# Shaping a minibinder against an ImmA/IrrE peptidase

The starting design was a 69-residue minibinder with three helices, seated against a stretch of strands in an ImmA/IrrE family metallo-endopeptidase from Priestia. All the complexes described here were computer models, and every outcome was predicted from them rather than measured.

Target sequence: MDLEYVPTHLEEWISNEYIKRNVLYPEDLTIPNLSKRFNFLVRTHPRDSASGEWAGIHLIHLDNRIDHLKQKENFYHELCHVLRHVYTQDKMPQMFFELQEYEARNFVKYAAIPYHMLMYLKRDEHSLKHASELFGVPIEVCEARLNAIKARQAYKRSQLFRPLLPAMSKC

Starting binder: MARLNFKEIVEELLVTPDEAKQLKEFLEKEFNVKFVEGEDGEVVEVSEEKAKKMVKAIAEFLQAQYEKQ

Backbone model:
């Protein structure tokens, strides 16, 4: 990836949380290592994945009926709830629940392929399979990450040149 | 004083039956306590400080079981 890439606030936050816990390389992104580094409990069970808290213990329950790539995607989804959300499902208004779920879905691609590991992400279509293998998530997550990078770069370039383009008035 | 309910621990942390037996024996031995049958399962009342130590020990015990997998 281009070293000139400017991360979003969320990307910076995620990388800072990983780096201060010595999560530096793609091989550090295993569920057991992240569970240890972030001090939460992981259990597997034959049910839909979920997260919760009991007596100050943060926990993630992972569905063990699905393939490993999808399981890893679900892990990052629940990780968002553990790291960024108050776990009060029974008492939460439906609109707040939907916003938290939206944030969790958005979070996945940034947590799976964090900013400080972008040098391992190549640009061509063959690299999506490689990225999926390296980061342990479905190709769709890798594609979403790459599209978000492209969109971010395009937005930052357009902001740089808006006041410098008086010639655009001919359009 | 704090109240720990072993049925609640098993249910909330998805402890398997085999793990539950081992966990209860571990907690009773390490903290010199006995879970006593009550209206809603087996309970113990301990100081808040001891309860916090027991909760930490529960998490560590279960994490060790997960890491063996």
């Amino acid at each position: 990836m281009d070293l000139e890439y400017v991360p979003t606030h969320l990307e910076e936050w995620i990388s800072n949380e990983y780096i201060k816990r010595n999560v530096l390389y793609p091989e550090d992104l295993t569920i057991p290592n992240l569970s240890k580094r972030f001090n939460f409990l992981v259990r597997t069970h034959p049910r839909d994945s979920a997260s919760g808290e009991w007596a100050g213990i943060h926990l993630i329950h992972l569905d063990n009926r699905i393939d490993h790539l999808k399981q890893k995607e679900n892990f990052y989804h629940e990780l968002c709830h553990v790291l960024r959300h108050v776990y009060t499902q029974d008492k939460m208004p439906q609109m707040f629940f939907e916003l938290q779920e939206y944030e969790a879905r958005n979070f996945v691609k940034y947590a799976a392929i964090p900013y400080h590991m972008l040098m391992y992400l190549k640009r061509d279509e063959h690299s999506l399979k490689h990225a999926s293998e390296l980061f342990g998530v479905p190709i769709e997550v890798c594609e979403a990450r790459l599209n978000a990078i492209k969109a971010r770069q395009a937005y930052k370039r357009s902001q740089l040149f808006r006041p410098l383009l008086p010639a655009m008035s001919k359009c | 004083m704090a109240r720990l309910n072993f049925k609640e621990i098993v249910e909330e942390l998805l402890v398997t039956p085999d793990e539950a037996k081992q966990l209860k024996e571990f907690l009773e031995k390490e903290f010199n306590v006995k879970f006593v049958e009550g209206e809603d399962g087996e309970v113990v009342e301990v100081s808040e400080e001891k309860a916090k130590k027991m909760v930490k020990a529960i998490a560590e015990f279960l994490q060790a079981q997960y890491e063996k997998q």

The binder's first helix gathered Glu8, Ile9, Glu12 and Leu13 around the target's Trp54. Leu14, in the following loop, lay against target His45 and His61, and Glu19, in the second helix, formed a salt bridge with target Arg43. From the third helix, Val55, Ala59 and Leu62 covered target Trp54, Ala55, Ile57, Leu41 and Arg43. In the binder's tail, Gln63 hydrogen-bonded to target Ser35, while Tyr66 rested on target Ile31, Pro32, Val42 and Thr44.

Each step made two swaps in the binder and was compared with the running best, initially this design.

## 1. Glu12 and Glu19

Swapping glutamate 12 to valine and glutamate 19 to lysine brought a large predicted loss. The variant could not be placed reliably on the target. Lysine put a positive charge where Glu19 had paired with target Arg43, a plausible cause, although valine, a poor helix former, may also have hurt beside target Trp54.

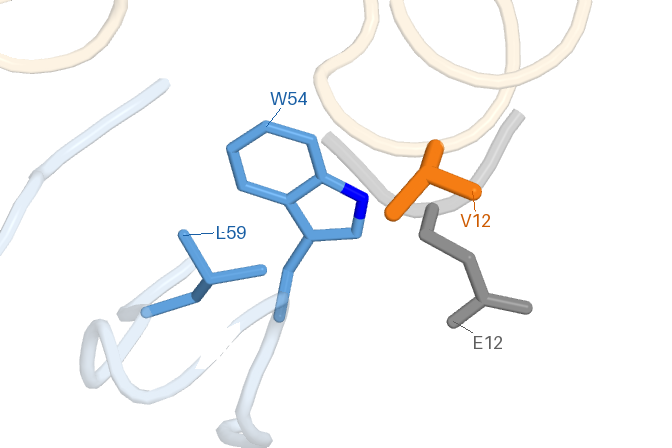
Glutamate 12 to valine near target Trp54 and Leu59, with the old side chain gray, the new one orange and target residues blue. Throughout, dashed lines are the polar contacts of just the one model drawn; the discussion ignores those that don't recur across predictions.

## 2. Gln22 and Glu39

Glutamine 22 to lysine and glutamate 39 to proline left predicted affinity about level. Neither position touched the target consistently, before or after, and the starting design remained the running best.

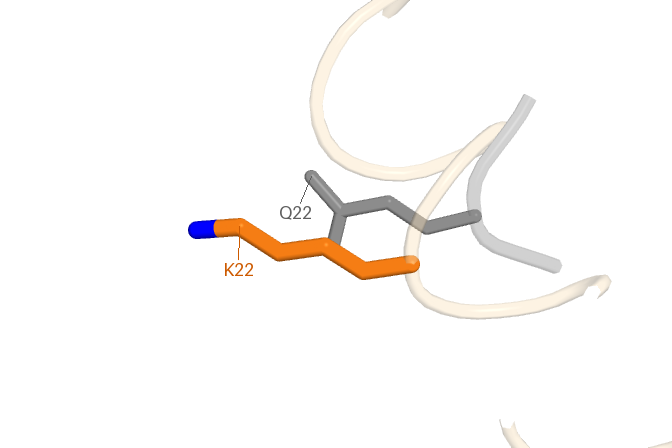
Glutamine 22 to lysine, with no target residue close enough to draw.

## 3. Arg3 and Glu12

With arginine 3 to glutamate and glutamate 12 to lysine, the modelled interface improved, and both swaps were carried forward. Lys12 still lay against target Trp54, but its backbone now hydrogen-bonded to that of target Glu53. The binder shifted, bringing Leu4 onto target Trp54 and Leu13 onto target Glu53 and Ile57, while losing contacts with target His45, Leu41 and Ser35.

Lysine probably suited the neighborhood of an acidic residue better than glutamate had. Position 3 made no lasting contact, though an indirect contribution remained possible.

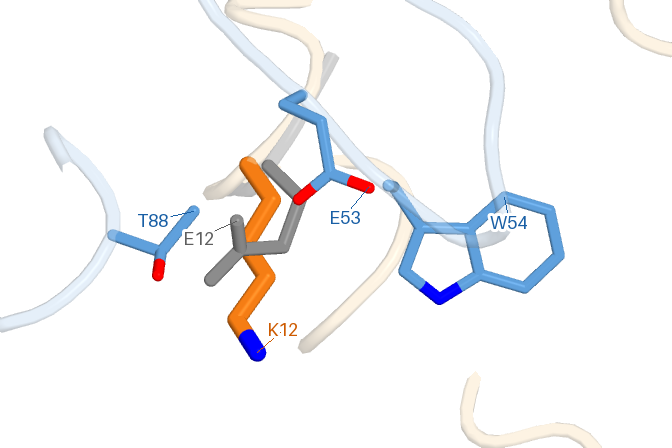
Glutamate 12 to lysine, with target Glu53, Trp54 and Thr88.

## 4. Val55 and Tyr66

Valine 55 to alanine and tyrosine 66 to arginine made a poorer predicted binder. Valine had spanned target Trp54, Ala55 and Ile57, whereas the smaller alanine reached only the tryptophan. Tyr66 had leaned on target Arg43, but arginine merely grazed that like-charged residue and its neighbor Val42. Either loss of packing could have mattered.

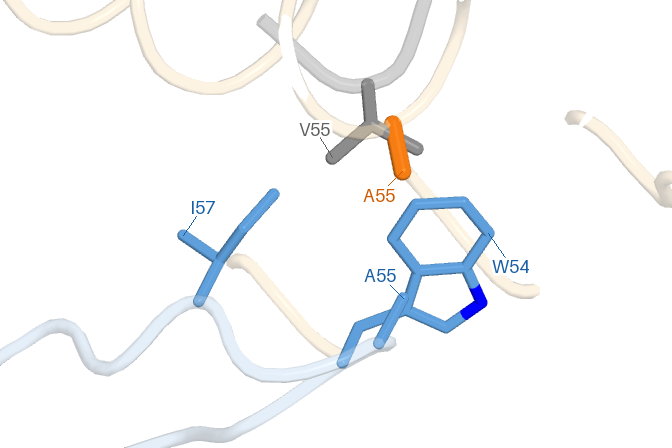
Valine 55 to alanine beside target Trp54, Ala55 and Ile57.

## 5. Lys12 and Ala51

After lysine 12 to glutamate and alanine 51 to glycine, predicted affinity fell. The backbone bond to target Glu53 vanished, along with the packing that binder Leu4 and Leu13 had gained in step 3. Hydrogen bonds formed with target Trp54 and Ser35 apparently did not compensate. Position 51 stayed outside the interface, but glycine may have loosened the third helix.

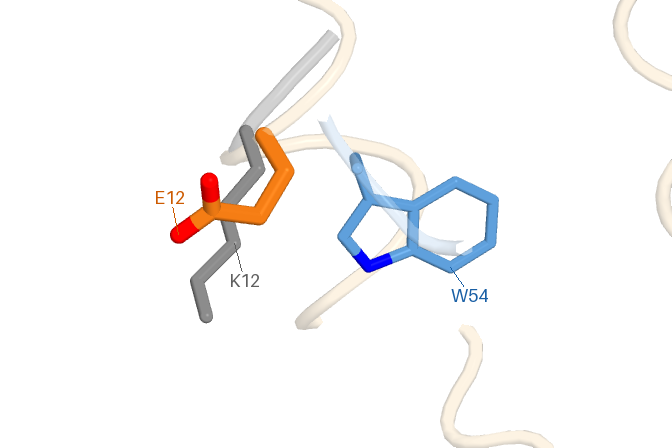
Lysine 12 to glutamate next to target Trp54.

## 6. Val55 and Tyr66

Changing valine 55 to tryptophan and tyrosine 66 to tryptophan gave a design far inferior by the score. No dependable binding arrangement emerged. A double ring may have been too bulky where valine had fitted against target Trp54, Ala55 and Ile57, but its effect could not be separated from the change beside target Arg43.

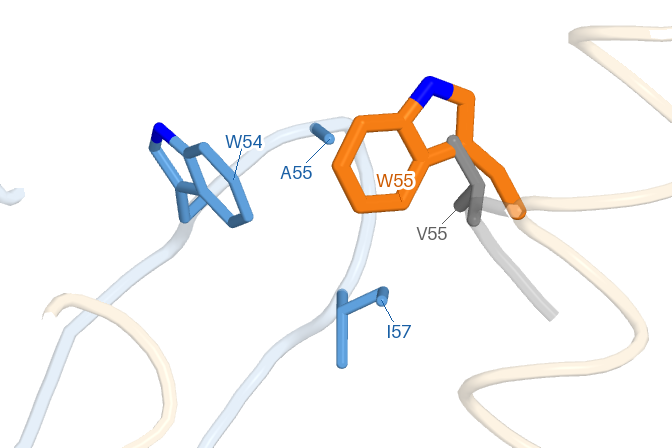
Valine 55 to tryptophan, with target Trp54, Ala55 and Ile57.

## 7. Glu19 and Leu62

Glutamate 19 to aspartate and leucine 62 to glutamine caused a steep fall in predicted affinity, leaving the binder's placement uncertain. Both original residues had engaged target Arg43. Aspartate kept the charge but perhaps lacked the reach for the salt bridge, while glutamine put a polar amide where leucine had covered target Arg43 and Leu59.

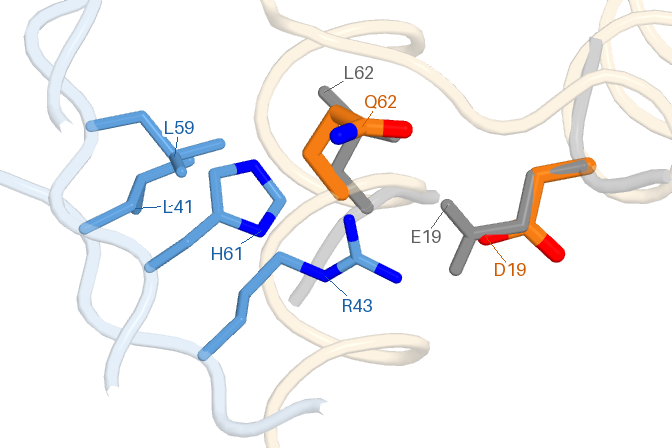
Leucine 62 to glutamine and glutamate 19 to aspartate, with target Leu41, Arg43, Leu59 and His61.

## 8. Ile9 and Leu14

Swapping isoleucine 9 to tyrosine and leucine 14 to glutamine produced a much poorer predicted binder, with no trustworthy fit to inspect. Ile9 had touched target Trp54, and Leu14 had lain over target Ala50, Ser51 and His61. Crowding at the first site or added polarity at the second might have been responsible.

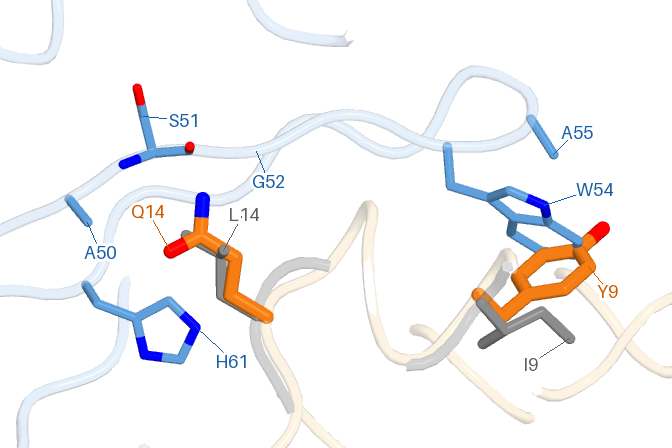
Leucine 14 to glutamine and isoleucine 9 to tyrosine, near target Ala50, Ser51, Trp54 and His61.

## 9. Leu14 and Glu60

Leucine 14 to isoleucine and glutamate 60 to aspartate yielded a predicted gain, and this became the running best. Isoleucine met the same target residues as leucine, Ala50, Ser51 and His61, and position 60 had no regular partner in either form. Isoleucine's branching may have suited the loop, but the contacts did not explain the gain.

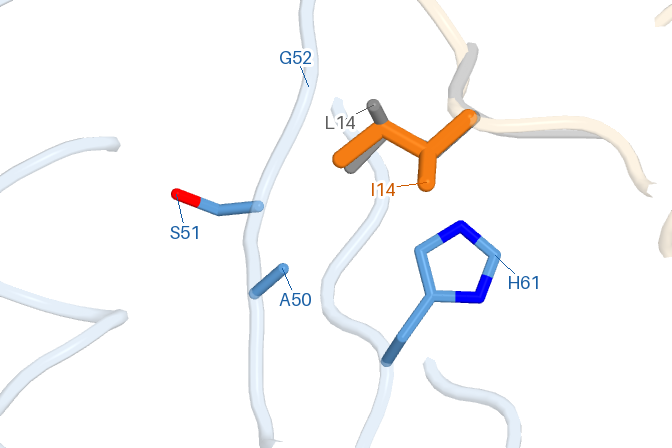
Leucine 14 to isoleucine beside target Ala50, Ser51, Gly52 and His61.

## 10. Lys12 and Leu13

With lysine 12 to glutamate and leucine 13 to phenylalanine, the modelled interface deteriorated sharply. The backbone bonds changed partners: position 12 moved from target Glu53 to His61, and position 13 from target His61 to Arg43. Phenylalanine reached target Leu41 and Leu59, but binder Glu8, Ile58 and Tyr66 each lost packing. The segment seemed to have slid into a less favorable alignment.

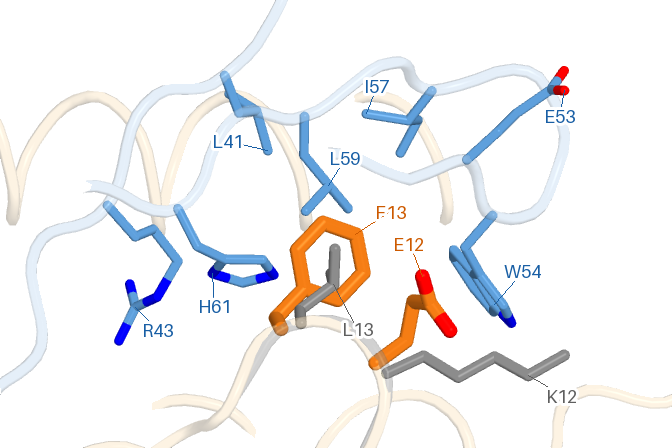
Leucine 13 to phenylalanine and lysine 12 to glutamate, with target Leu41, Arg43, Glu53, Trp54 and His61.

## 11. Lys12 and Val55

Lysine 12 to glutamate, paired with valine 55 to isoleucine, proved inferior by the score. Isoleucine retained valine's partners, but Glu12 lacked the backbone bond to target Glu53. The binder shifted, and its Leu4 and Leu13 lost the same packing as in step 5, which suggested a role for the charge reversal without clearing isoleucine.

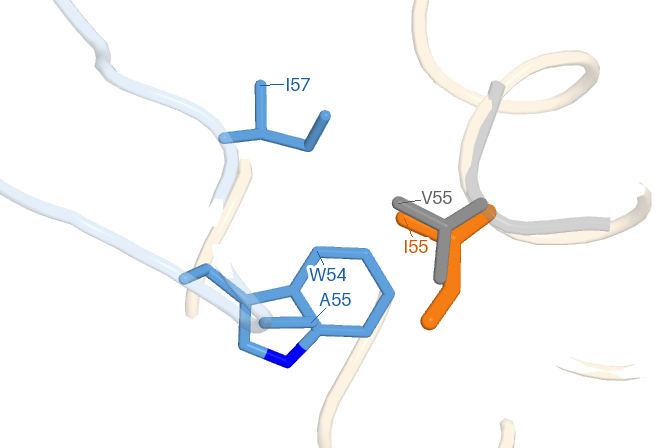
Valine 55 to isoleucine near target Trp54, Ala55 and Ile57.

## 12. Glu8 and Leu13

Glutamate 8 to valine and leucine 13 to glutamate led to a heavy predicted loss, and the model found no convincing seat for the binder. Leu13 had nestled among target Glu53, Trp54 and Ile57, so a negative charge there probably faced both greasy surfaces and repulsion. Replacing Glu8 may also have disturbed packing against target Trp54.

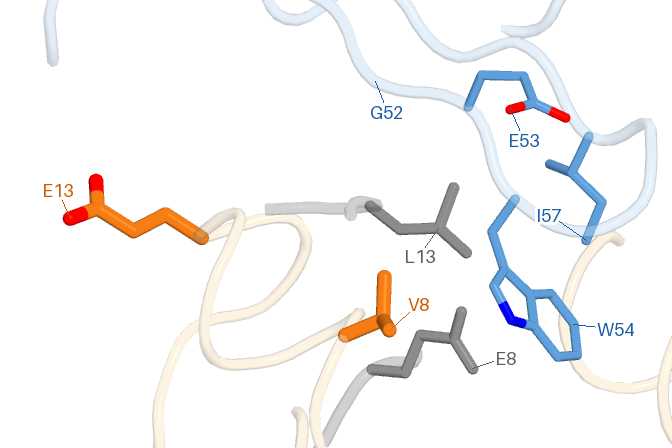
Leucine 13 to glutamate and glutamate 8 to valine, with target Gly52, Glu53, Trp54 and Ile57.

## 13. Lys12 and Ile14

Swapping lysine 12 to glutamate and isoleucine 14 to aspartate left predicted affinity essentially unchanged, so the running best stood. The bond to target Glu53 disappeared again as the binder moved. Asp14, however, left target Ala50 and Ser51, hydrogen-bonded to target His45 and His61, and formed a salt bridge with target Arg47, while its backbone bonded to target Arg43. This polar network may have offset a cost of Glu12.

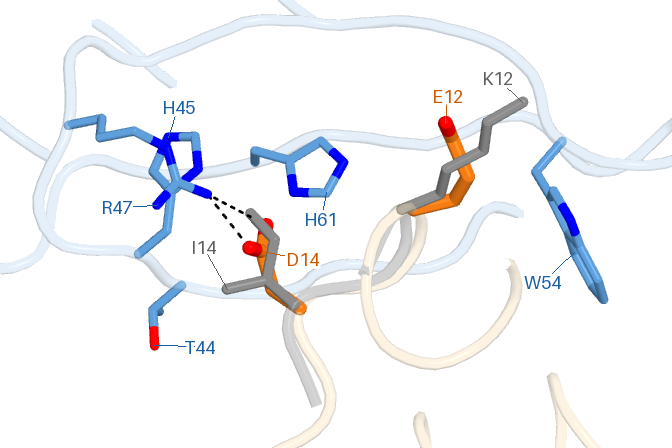
Isoleucine 14 to aspartate and lysine 12 to glutamate, with target His45, Arg47, Trp54 and His61.

## 14. Thr16 and Ile58

Threonine 16 to serine and isoleucine 58 to leucine made a far poorer predicted binder. Serine lost threonine's faint touch on target Arg47, and leucine kept target Trp54 but let go of Ile57. The binder shifted, and its Lys12 backbone traded target Glu53 for His61. Although both swaps were chemically mild, side-chain shape apparently mattered at one or both sites.

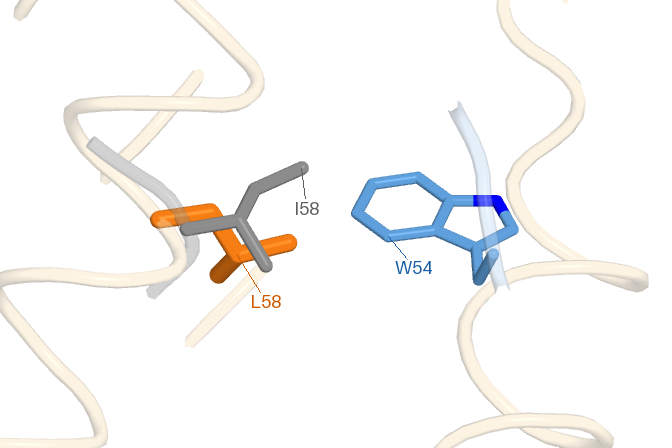
Isoleucine 58 to leucine beside target Trp54.

## 15. Gly38 and Val55

Glycine 38 to arginine and valine 55 to isoleucine lowered predicted affinity. Position 38 made no stable contact, and isoleucine kept valine's partners, yet the binder moved and lost the bond between its Lys12 and target Glu53. Isoleucine's extra carbon may have nudged it aside, or the loop may have needed glycine's flexibility.

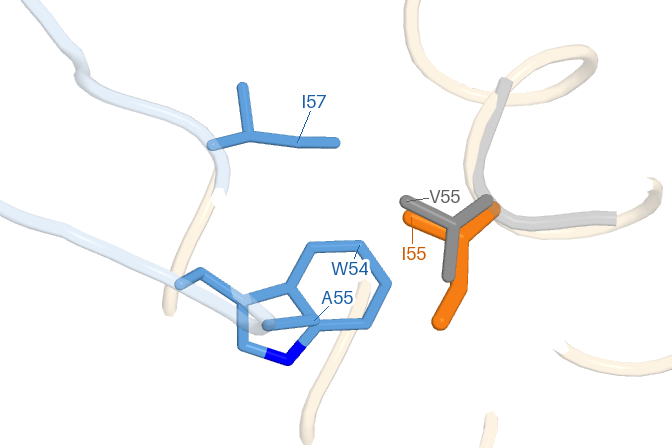
Valine 55 to isoleucine, with target Trp54, Ala55 and Ile57.

## 16. Leu13 and Tyr66

After leucine 13 to tyrosine and tyrosine 66 to glutamine, the modelled interface deteriorated badly, with no well-defined placement. Tyrosine may have been too large for leucine's niche among target Glu53, Trp54 and Ile57. Glutamine also removed the ring that had rested on target Arg43 and Thr44.

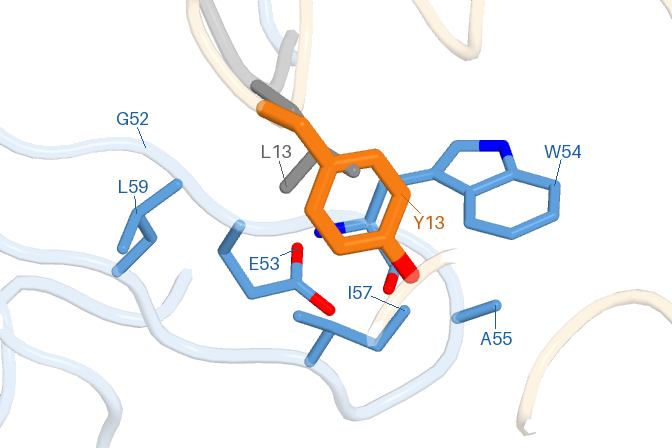
Leucine 13 to tyrosine near target Glu53, Trp54, Ile57 and Leu59.

## 17. Val15 and Ala64

Valine 15 to isoleucine and alanine 64 to serine gave a design superior by the score, and both swaps joined the running best. Alanine had made no persistent contact, whereas serine, with its added hydroxyl, hydrogen-bonded to the backbone of target Val42. That plausibly secured the binder's tail. Position 15 remained without a steady partner, though isoleucine could have helped indirectly.

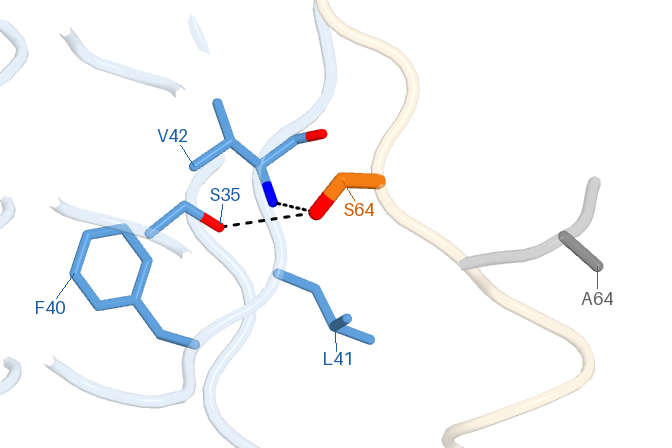
Alanine 64 to serine, with target Ser35, Phe40, Leu41 and Val42.

## 18. Lys12 and Leu13

Changing lysine 12 to phenylalanine and leucine 13 to isoleucine resulted in a large predicted loss, and the complex became too uncertain to read. The original pair had made backbone bonds to target Glu53 and His61 while pressing against Trp54. Losing the flexible, charged lysine or moving leucine's branch closer to the backbone could have upset that fit.

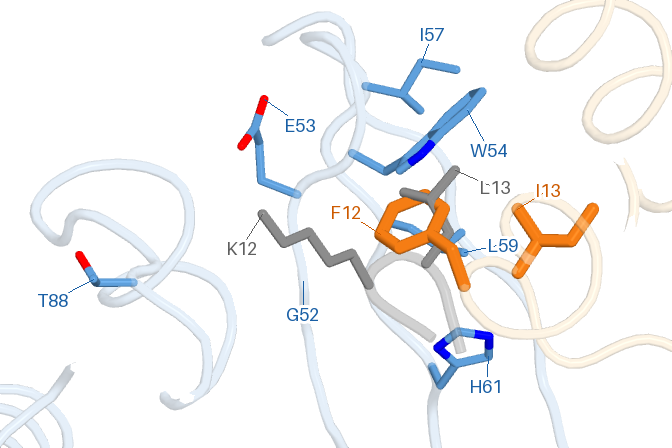
Lysine 12 to phenylalanine and leucine 13 to isoleucine, with target Glu53, Trp54, Ile57 and His61.

## 19. Lys12 and Gln65

With lysine 12 to glutamate and glutamine 65 to glutamate, predicted affinity fell. This time Glu12 kept the backbone bond to target Glu53, though the two acids may still have repelled each other. Glu65 lost glutamine's backbone bond to target Val42 and only brushed target Arg43, despite their opposite charges.

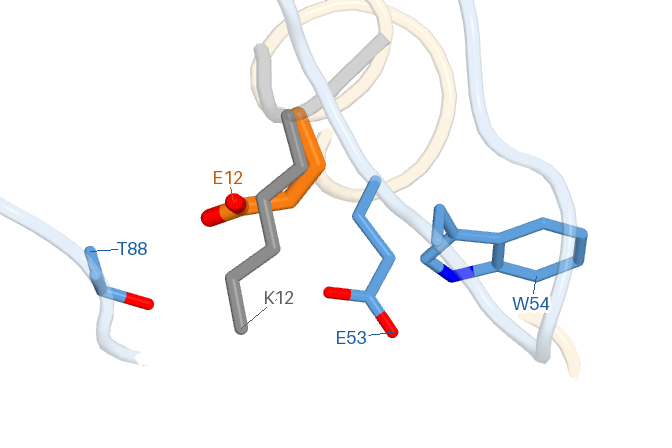
Lysine 12 to glutamate near target Glu53, Trp54 and Thr88.

## The final design and what the predictions favored

The best design overall came from step 17 and was a far better predicted binder than the start. It carried Glu3 and Lys12 from step 3, Ile14 and Asp60 from step 9, and Ile15 and Ser64 from step 17.

Final binder: MAELNFKEIVEKLIITPDEAKQLKEFLEKEFNVKFVEGEDGEVVEVSEEKAKKMVKAIADFLQSQYEKQ

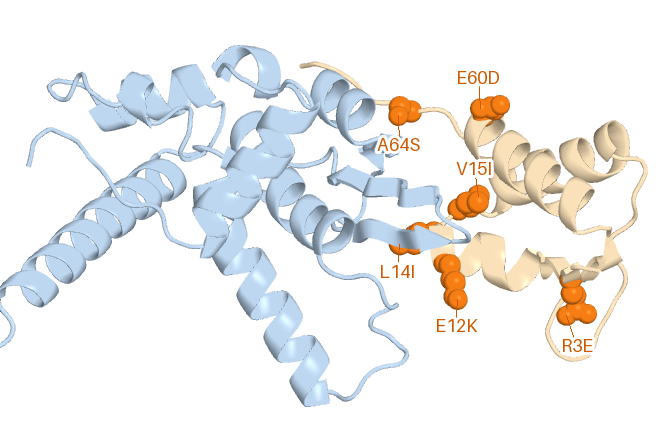
The final complex, with the target pale blue, the binder pale orange and side chains that differ from the start as orange spheres.

Because the swaps came in pairs, preferences at single positions remained inferences. The predictions favored a close, largely hydrophobic wrap around target Trp54 and Ile57, built from binder Leu4, Glu8, Ile9, Lys12, Leu13, Val55, Ile58 and Ala59. Medium-sized aliphatic side chains did best at its heart: leucine at 13, valine at 55 and isoleucine at 58. Lysine was favored at 12, beside target Glu53, and isoleucine at 14, against target His61, with aspartate at 14 a possible polar alternative.

Around target Arg43, the predictions favored glutamate at binder position 19 for the salt bridge and leucine at 62 for packing. The preferred tail bonded to target Val42 through Ser64 and the Gln65 backbone. Its Tyr66 lay against target Ile31, Pro32, Val42, Thr44 and Leu62, and hydrogen-bonded to target Gln71.

The predictions argued against aromatic rings at binder positions 9, 12, 13 and 55, a charge at 13, a shortened or positive side chain at 19, a polar one at 62, and usually glutamate at 12. Even near look-alikes at 13, 55 and 58 came with predicted losses, suggesting that this target wanted the exact shape of those side chains as well as their hydrophobicity.